# An antibody Fv against 30S ribosomal protein S23

Target, 30S ribosomal protein S23 from the Bacteroidota/Chlorobiota group: MFILKQKIGAFSKDYSLKDQIRRAAVSVLLNISEGFCRKTHKEFKQFLFFAHGSLGEIQSALYVALDQEYISQKIFKEIYEKCEEDSKKISGLIKSL

Starting Fv, numbered sequentially along each chain: VH: QVQLVQSGAEVKKPGSSVKVSCKASGGSISKYPVSWVRQAPGQGLEWMGWIVPEYDVTNYAQKFQGRVIITADESSNTAYMELNSLKSEDTAVYYCAKEKERPGPHYYGSLKLNFAIWGQGTMVTVSS VL: DIVLTQTPLSLPVSLGDQASISCRSSQSIVNVYGKTLLHWYLQKPGQSPKLLIYKVSNRASGVPDRFSGSGSGTDFTLKISRVEAEDLGVYFCSQVGQRYIVTFGAGTKLELK

Modelled complex:
Amino acid sequence: MFILKQKIGAFSKDYSLKDQIRRAAVSVLLNISEGFCRKTHKEFKQFLFFAHGSLGEIQSALYVALDQEYISQKIFKEIYEKCEEDSKKISGLIKSL
Amino acid sequence: QVQLVQSGAEVKKPGSSVKVSCKASGGSISKYPVSWVRQAPGQGLEWMGWIVPEYDVTNYAQKFQGRVIITADESSNTAYMELNSLKSEDTAVYYCAKEKERPGPHYYGSLKLNFAIWGQGTMVTVSS
Amino acid sequence: DIVLTQTPLSLPVSLGDQASISCRSSQSIVNVYGKTLLHWYLQKPGQSPKLLIYKVSNRASGVPDRFSGSGSGTDFTLKISRVEAEDLGVYFCSQVGQRYIVTFGAGTKLELK
């Protein structure tokens, strides 16, 4: 969730890519929050799955940012791995429900 | 290449249920949504819902909520659609459909539900 | 639910004509990621639908370059630069909305004059 606070380097002029990352990061939080408001495990799983998908959108955008040399391999790896960690936690929670 | 093969045609009476199967070969159904789409004779396409088998996560079109149950069995690589309380207007060809898998173990965040892969269709006829 | 309105419902053509099919959504279909999941399918008689165009303008594998898609916001168009016999059939647009809910247009039948 701290991903919203990451400065995505020198690509500040690529508004489309920045906006995609920002919206996907916000979507992770909104879907998790919405899921907690639901009464059934079935509905909760749906929203966790949507949050899981939003993390994938961030990871997809990071590949583009790396290819465009907007971010270093170090920054890419750091953020990508945090997305992986959150994704695994969400996946585990979905499967436990 | 992934292929989807569906169960055979069925004739049902009003008030009964039907369960259509969709078996995949050439790839796993586990990570990507498998959707069900129907088409009444001479009519357009109508999306019914999807399942993500690995997570047992489903979503249904509002019209079918409460009557449709979509399930999957990962061990047989098969998805199922069950439609209950059948009426004559449920007479249709029922398709399963899915998007193509993309490389990488975690690249499902870019789901498109652009149905590149379709089953052959299953005719379900509901008549007295 | 988001409604997709296709026009025309029937499009008579001669082979070699350019054809243009419209799909209009009841509201913007740009998703939370800024993407537009608007797809086009062709269904030939007796066959399952076949994906032609995805995400507004991307041709699916094996689809000839005489097919092109365009549009933004609520208005989308499928164009065929020179209609061939194999292009005859019913064209459907689809959209994928929030929570991955899918709807289809009613279809446009491309048929010979």

All structures and binding outcomes here are predictions from modelling, not measurements.

## The CDR loops on the target's helices

Problem: Does predicted binding go down after VH Val57 to Ser, VL Val32 to Asn and VL Tyr33 to Asn?

Solution: Yes, sharply. In the starting design, VH Val57 rests on target Lys45, Gln46 and Phe49, the VL Val32 backbone hydrogen-bonds to target Arg23, and VL Tyr33 covers target Ala24, Ser54 and Glu57. The mutant has no reliable pose, so lost nonpolar contact is only a possible cause.

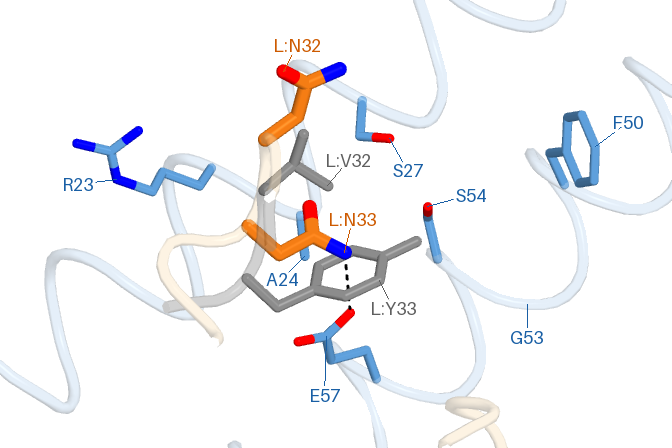
VL Tyr33 to Asn and Val32 to Asn near target Arg23, Ala24 and Glu57, with old side chains gray, new ones orange and target residues blue. Each close-up shows one of several predicted models, with close polar atoms joined by dashes; a bond that most other predictions lack is treated as absent in the text.

Problem: Up, down or flat: how do VH Asp56 to Trp, His106 to Lys and Tyr107 to Thr affect predicted binding?

Solution: Flat. VH Trp56 keeps the backbone hydrogen bond to target Lys45 but loses the salt bridge. VH Lys106 hydrogen-bonds to target Gln59, which the histidine only grazed, and pairs with target Glu84. VH 107 makes no lasting contact either way. Gains and losses may cancel, and the start remains the working design.

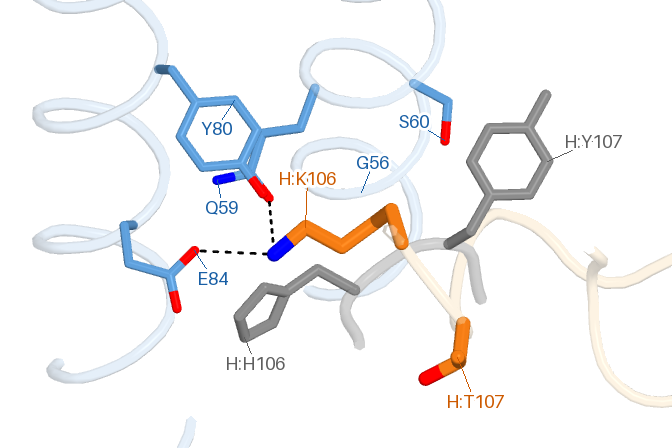
VH His106 to Lys and Tyr107 to Thr near target Gln59 and Glu84, with the old binder laid onto the new pose.

Problem: Following VH Tyr55 to Phe, Val57 to Tyr and Ser110 to His, how does the mutant compare with the working design?

Solution: It is predicted to bind far worse and cannot be placed with confidence. VH Tyr55 lies against target Phe49, Ile94 and Lys95 and hydrogen-bonds to target Ser91, which phenylalanine cannot do. The larger side chains at VH 57 and 110 might also crowd the interface.

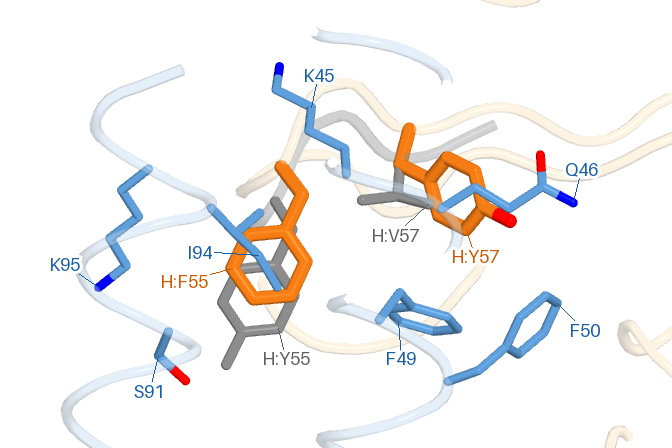
VH Tyr55 to Phe and Val57 to Tyr near target Phe49, Ser91 and Ile94.

## Around target Glu57

Problem: True or false: VH Lys100 to Pro with VL Lys35 to Gln weakens predicted binding.

Solution: False, it strengthens it, and this mutant becomes the working design. VL 35 trades its salt bridge with target Glu57 for a hydrogen bond. VH Lys112 takes over the charge pairing, and VH Ser110 now hydrogen-bonds to the same glutamate. VH 100 has no steady contact before or after, though proline may shape CDR-H3. Neither mutation can take sole credit.

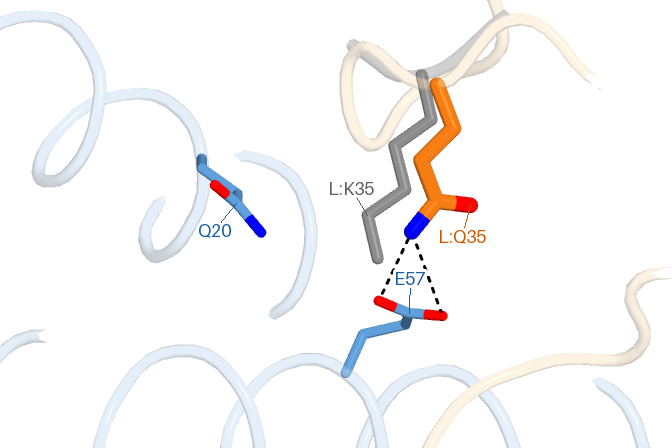
VL Lys35 to Gln near target Gln20 and Glu57.

Problem: Can VH His106 to Pro with VL Tyr33 to Leu be regarded as beneficial?

Solution: No, the pair is predicted to be highly detrimental. VH His106 has no steady contact to lose, while leucine cannot make the hydrogen bond from VL Tyr33 to target Ser54. With no trustworthy pose, the cause stays open.

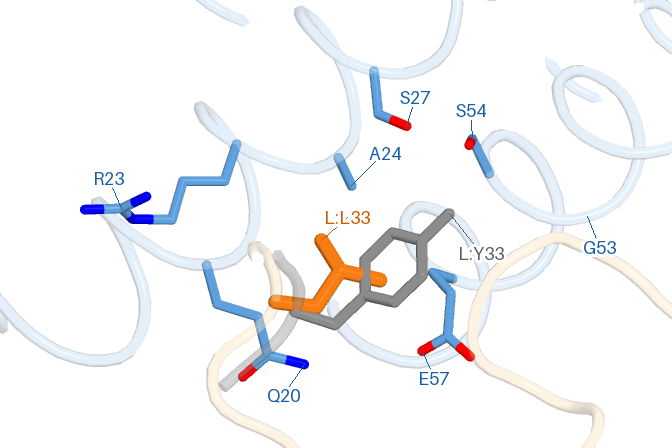
VL Tyr33 to Leu near target Ala24 and Ser54, with the mutant laid onto the earlier design's pose.

Problem: Do VH Ser110 to Leu and VL Tyr33 to Arg compromise recognition?

Solution: Yes, severely in the model. VH Leu110 touches target Gly53 and Glu57 but loses the serine's hydrogen bonds. VL Arg33 forms a salt bridge with target Glu57, while VH Lys112 and VL Gln35 let go of it. The arginine seems to displace existing partners.

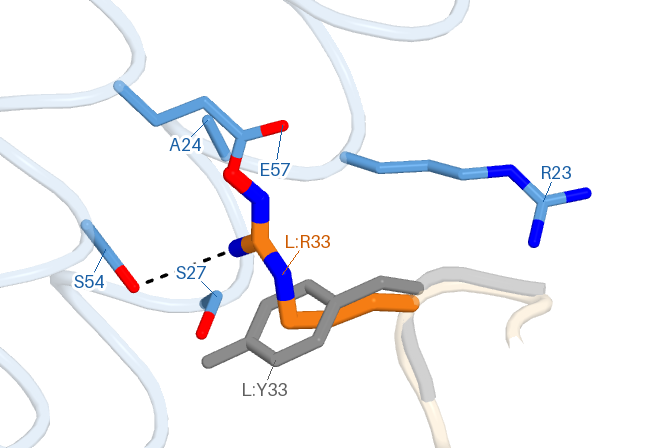
VL Tyr33 to Arg near target Ser54 and Glu57, with the old binder laid onto the new pose.

Problem: Does predicted binding go down after VH His106 to Pro, VL Val32 to Leu and VL Tyr33 to Leu?

Solution: Yes, a long way. VL Leu33 still meets target Ala24 and Glu57 but loses the bond to Ser54. VL 32 only brushes the target, and VH 106 stays clear. Elsewhere, VH Ser110 loses its packing and backbone bond with target Glu57, suggesting that CDR-H3 has shifted.

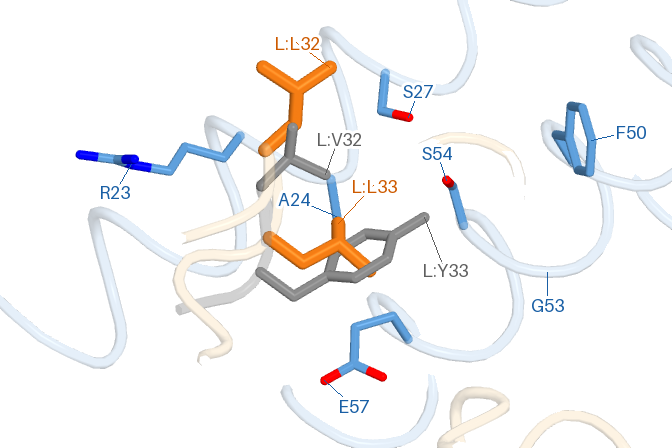
VL Tyr33 to Leu and Val32 to Leu near target Arg23, Ala24 and Glu57.

Problem: Up, down or flat: how do VH Ser110 to Asp and Leu111 to Pro affect predicted binding?

Solution: Down, steeply. VH Pro111 keeps the leucine's contact with target Phe49, but VH Asp110 puts a negative charge beside target Glu57, where serine made hydrogen bonds. Repulsion is plausible, as is backbone strain from the proline.

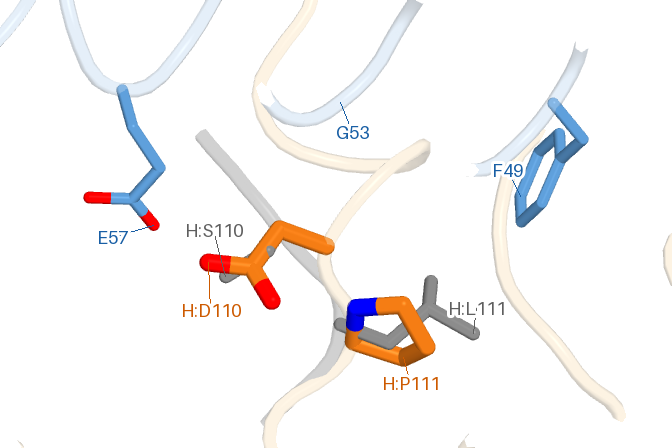
VH Ser110 to Asp and Leu111 to Pro near target Phe49, Gly53 and Glu57.

## CDR-H3 and its neighboring loops

Problem: Following VH His106 to Pro alone, how does the mutant compare with the working design?

Solution: It is expected to bind far worse. Neither residue steadily touches the target, yet VH Ser110 loosens from target Glu57 and VH Trp50 leaves target Phe49. Proline probably reshapes the loop unfavorably in this background, which could account for both earlier mutants carrying it.

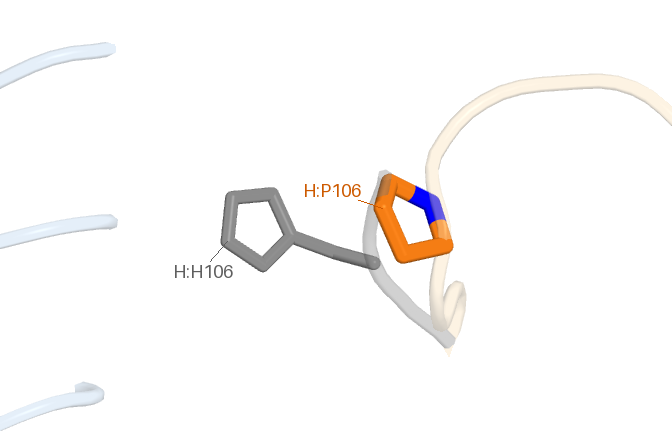
VH His106 to Pro, with the old binder laid onto the new pose and no target residue close enough to draw.

Problem: True or false: VH Ser110 to Lys with VL Tyr33 to Lys weakens predicted binding.

Solution: True. VH Lys110 leaves target Glu57 and merely skims target Ser60. VL Lys33 keeps the bond to target Ser54 and pairs with Glu57, but VH Lys112 and VL Gln35 again disengage. A new salt bridge apparently does not repay the lost network.

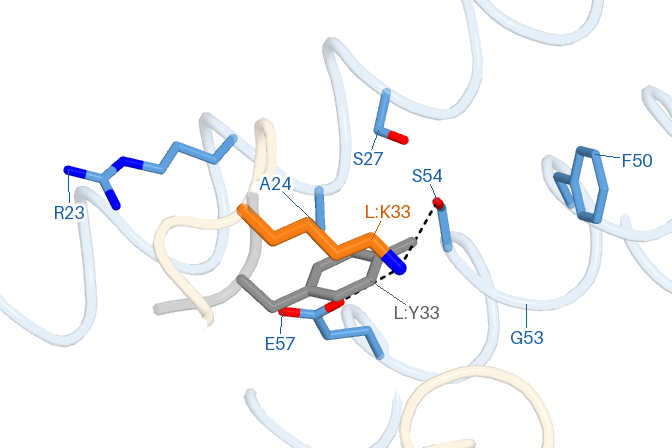
VL Tyr33 to Lys near target Ser54 and Glu57.

Problem: Can VH Asn59 to His, VH Leu111 to Ile and VL Tyr33 to Gln be regarded as beneficial?

Solution: No, the predicted harm is large. VH 59 keeps its bond to target Gln46, and VH 111 stays on target Phe49. VL Gln33 hydrogen-bonds to target Ser27, Ser54 and Glu57 but leaves Ala24. Losing that nonpolar contact may matter, as may losing the VH Ser110 backbone bond to target Glu57.

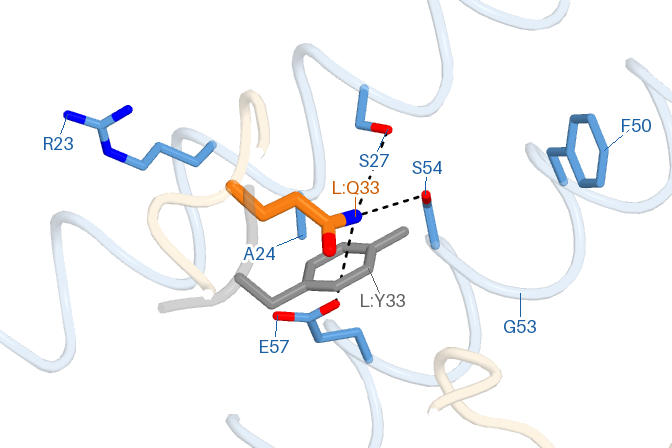
VL Tyr33 to Gln near target Ser27, Ser54 and Glu57.

Problem: Do VH Glu54 to Ile, VH Ser110 to Asp and VL Arg99 to Tyr compromise recognition?

Solution: Yes, the model shows a large loss. VH Ile54 cannot keep the salt bridge to target Lys95, and VH Asp110 again faces target Glu57 with like charge. VL Tyr99 stays on target Phe47 and Phe50 and removes a positive charge near Arg38, but loses the hydrogen bond to Gln46. Any of these losses could contribute.

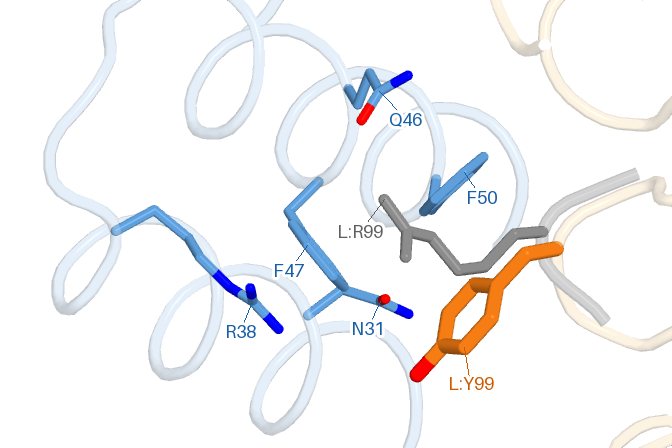
VL Arg99 to Tyr near target Arg38, Gln46, Phe47 and Phe50.

Problem: Does predicted binding go down after VH His106 to Ala, Ser110 to Glu and Leu111 to Ile?

Solution: Yes, greatly. VH Ala106 makes only glancing contact, and VH Ile111 stays on target Phe49. VH Glu110 replaces the serine's hydrogen bonds with a like charge beside target Glu57, which also loses VH Lys112 and VL Gln35. Repulsion is again a likely factor.

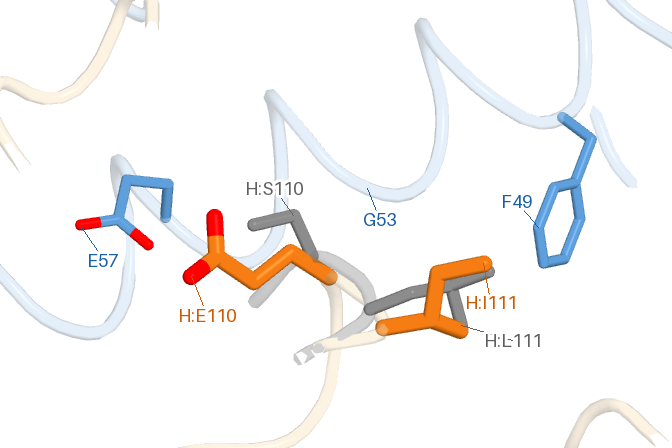
VH Ser110 to Glu and Leu111 to Ile near target Phe49 and Glu57.

## From target Ala24 to Gln59

Problem: Up, down or flat: how does VL Tyr33 to Leu alone affect predicted binding?

Solution: Up, and this mutant becomes the working design. VL Leu33 gives up target Ser54 and Glu57 and settles against Ala24 and Ser27. VH Tyr108 gains hydrogen bonds to target Gln59 and Ser87, and VL Arg99 pairs with target Glu43. A compact nonpolar side chain may let the Fv seat better. The earlier mutants with this leucine both also carried VH Pro106, which probably masked its benefit.

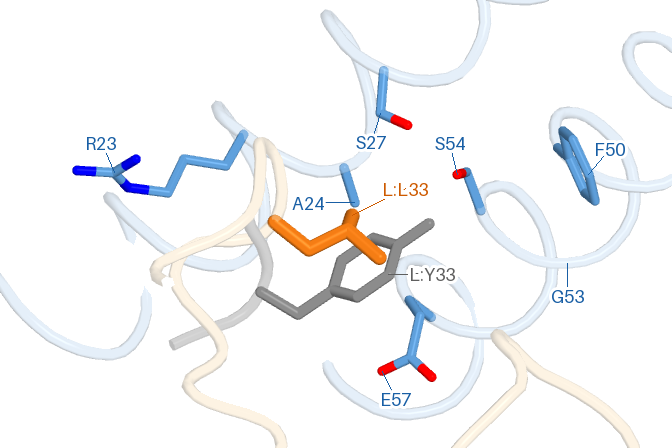
VL Tyr33 to Leu near target Ala24, Ser27 and Ser54.

Problem: Following VH Pro103 to Gly, His106 to Pro and Lys112 to Arg, how does the mutant compare with the working design?

Solution: It is predicted to bind better and becomes the working design. VH His106 by now lies on target Gly56, Gln59, Ser60 and Tyr63, and proline retains Gly56 and Gln59. VH Arg112 drops the salt bridge to target Glu57, which VH Arg102 picks up. VH 103 has no steady contact, but a flexible glycine there may help the loop accommodate the previously harmful proline. The contacts alone do not explain the gain.

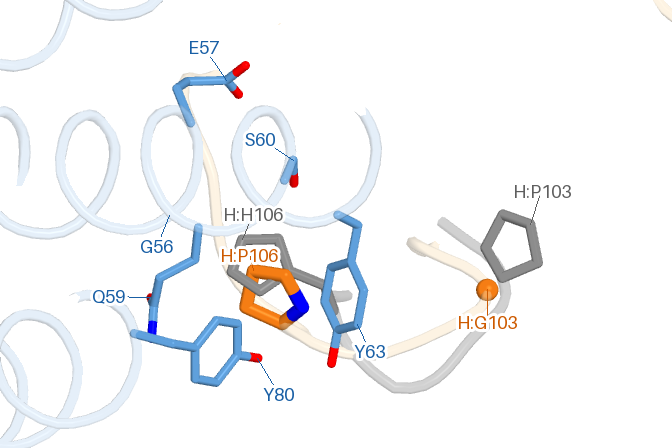
VH His106 to Pro and Pro103 to Gly near target Gly56, Gln59 and Tyr63.

Problem: True or false: VH Val52 to Leu, VH Tyr108 to Leu and VL Gln35 to Tyr weaken predicted binding.

Solution: True, drastically, and no dependable pose emerges. In the working design, VH Val52 touches target Phe49, VL Gln35 grazes target Glu57, and VH Tyr108 spans target His52, Gly56, Gln59 and Ser87. Losing that ring and its hydrogen bond to Gln59 is a plausible but unisolated cause.

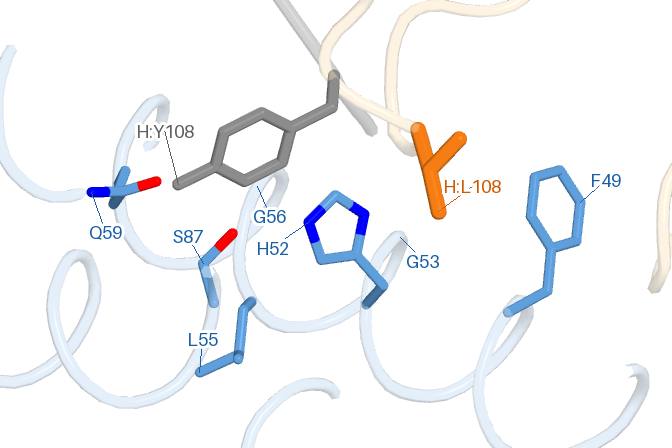
VH Tyr108 to Leu near target His52, Gln59 and Ser87.

## The whole interface

The best design is predicted to bind far better than the start, with a confidently modelled interface. It carries VH Lys100 to Pro, Pro103 to Gly, His106 to Pro and Lys112 to Arg, plus VL Tyr33 to Leu and Lys35 to Gln.

Final sequence: VH: QVQLVQSGAEVKKPGSSVKVSCKASGGSISKYPVSWVRQAPGQGLEWMGWIVPEYDVTNYAQKFQGRVIITADESSNTAYMELNSLKSEDTAVYYCAKEPERGGPPYYGSLRLNFAIWGQGTMVTVSS VL: DIVLTQTPLSLPVSLGDQASISCRSSQSIVNVLGQTLLHWYLQKPGQSPKLLIYKVSNRASGVPDRFSGSGSGTDFTLKISRVEAEDLGVYFCSQVGQRYIVTFGAGTKLELK

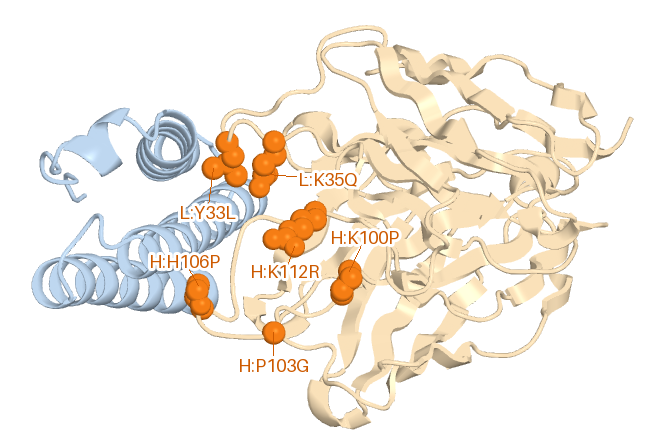
The final complex, with the target pale blue, the binder pale orange and side chains that differ from the start as orange spheres.

The predictions favor aromatic and nonpolar cover for target Phe49 and Phe50, supplied by VH Trp50, Val52, Tyr55, Val57 and Leu111 and VL Tyr100. The best design also keeps VH Glu54 and Asp56 opposite target Lys95 and Lys45, VH Tyr108 across target His52 and Gln59, and VL Arg99 on target Glu43, Gln46 and Phe47.

At target Glu57, they favor a small hydrogen-bonding serine at VH 110 and a positive partner from CDR-H3. Beside target Ala24 and Ser27, they favor leucine at VL 33.

Avoid acidic or bulky residues at VH 110 and polar or basic replacements at VL 33, bearing in mind that these were only tried alongside other mutations. Proline at VH 106 is favored only in the final background, with VH Gly103, VH Arg112 and VL Leu33.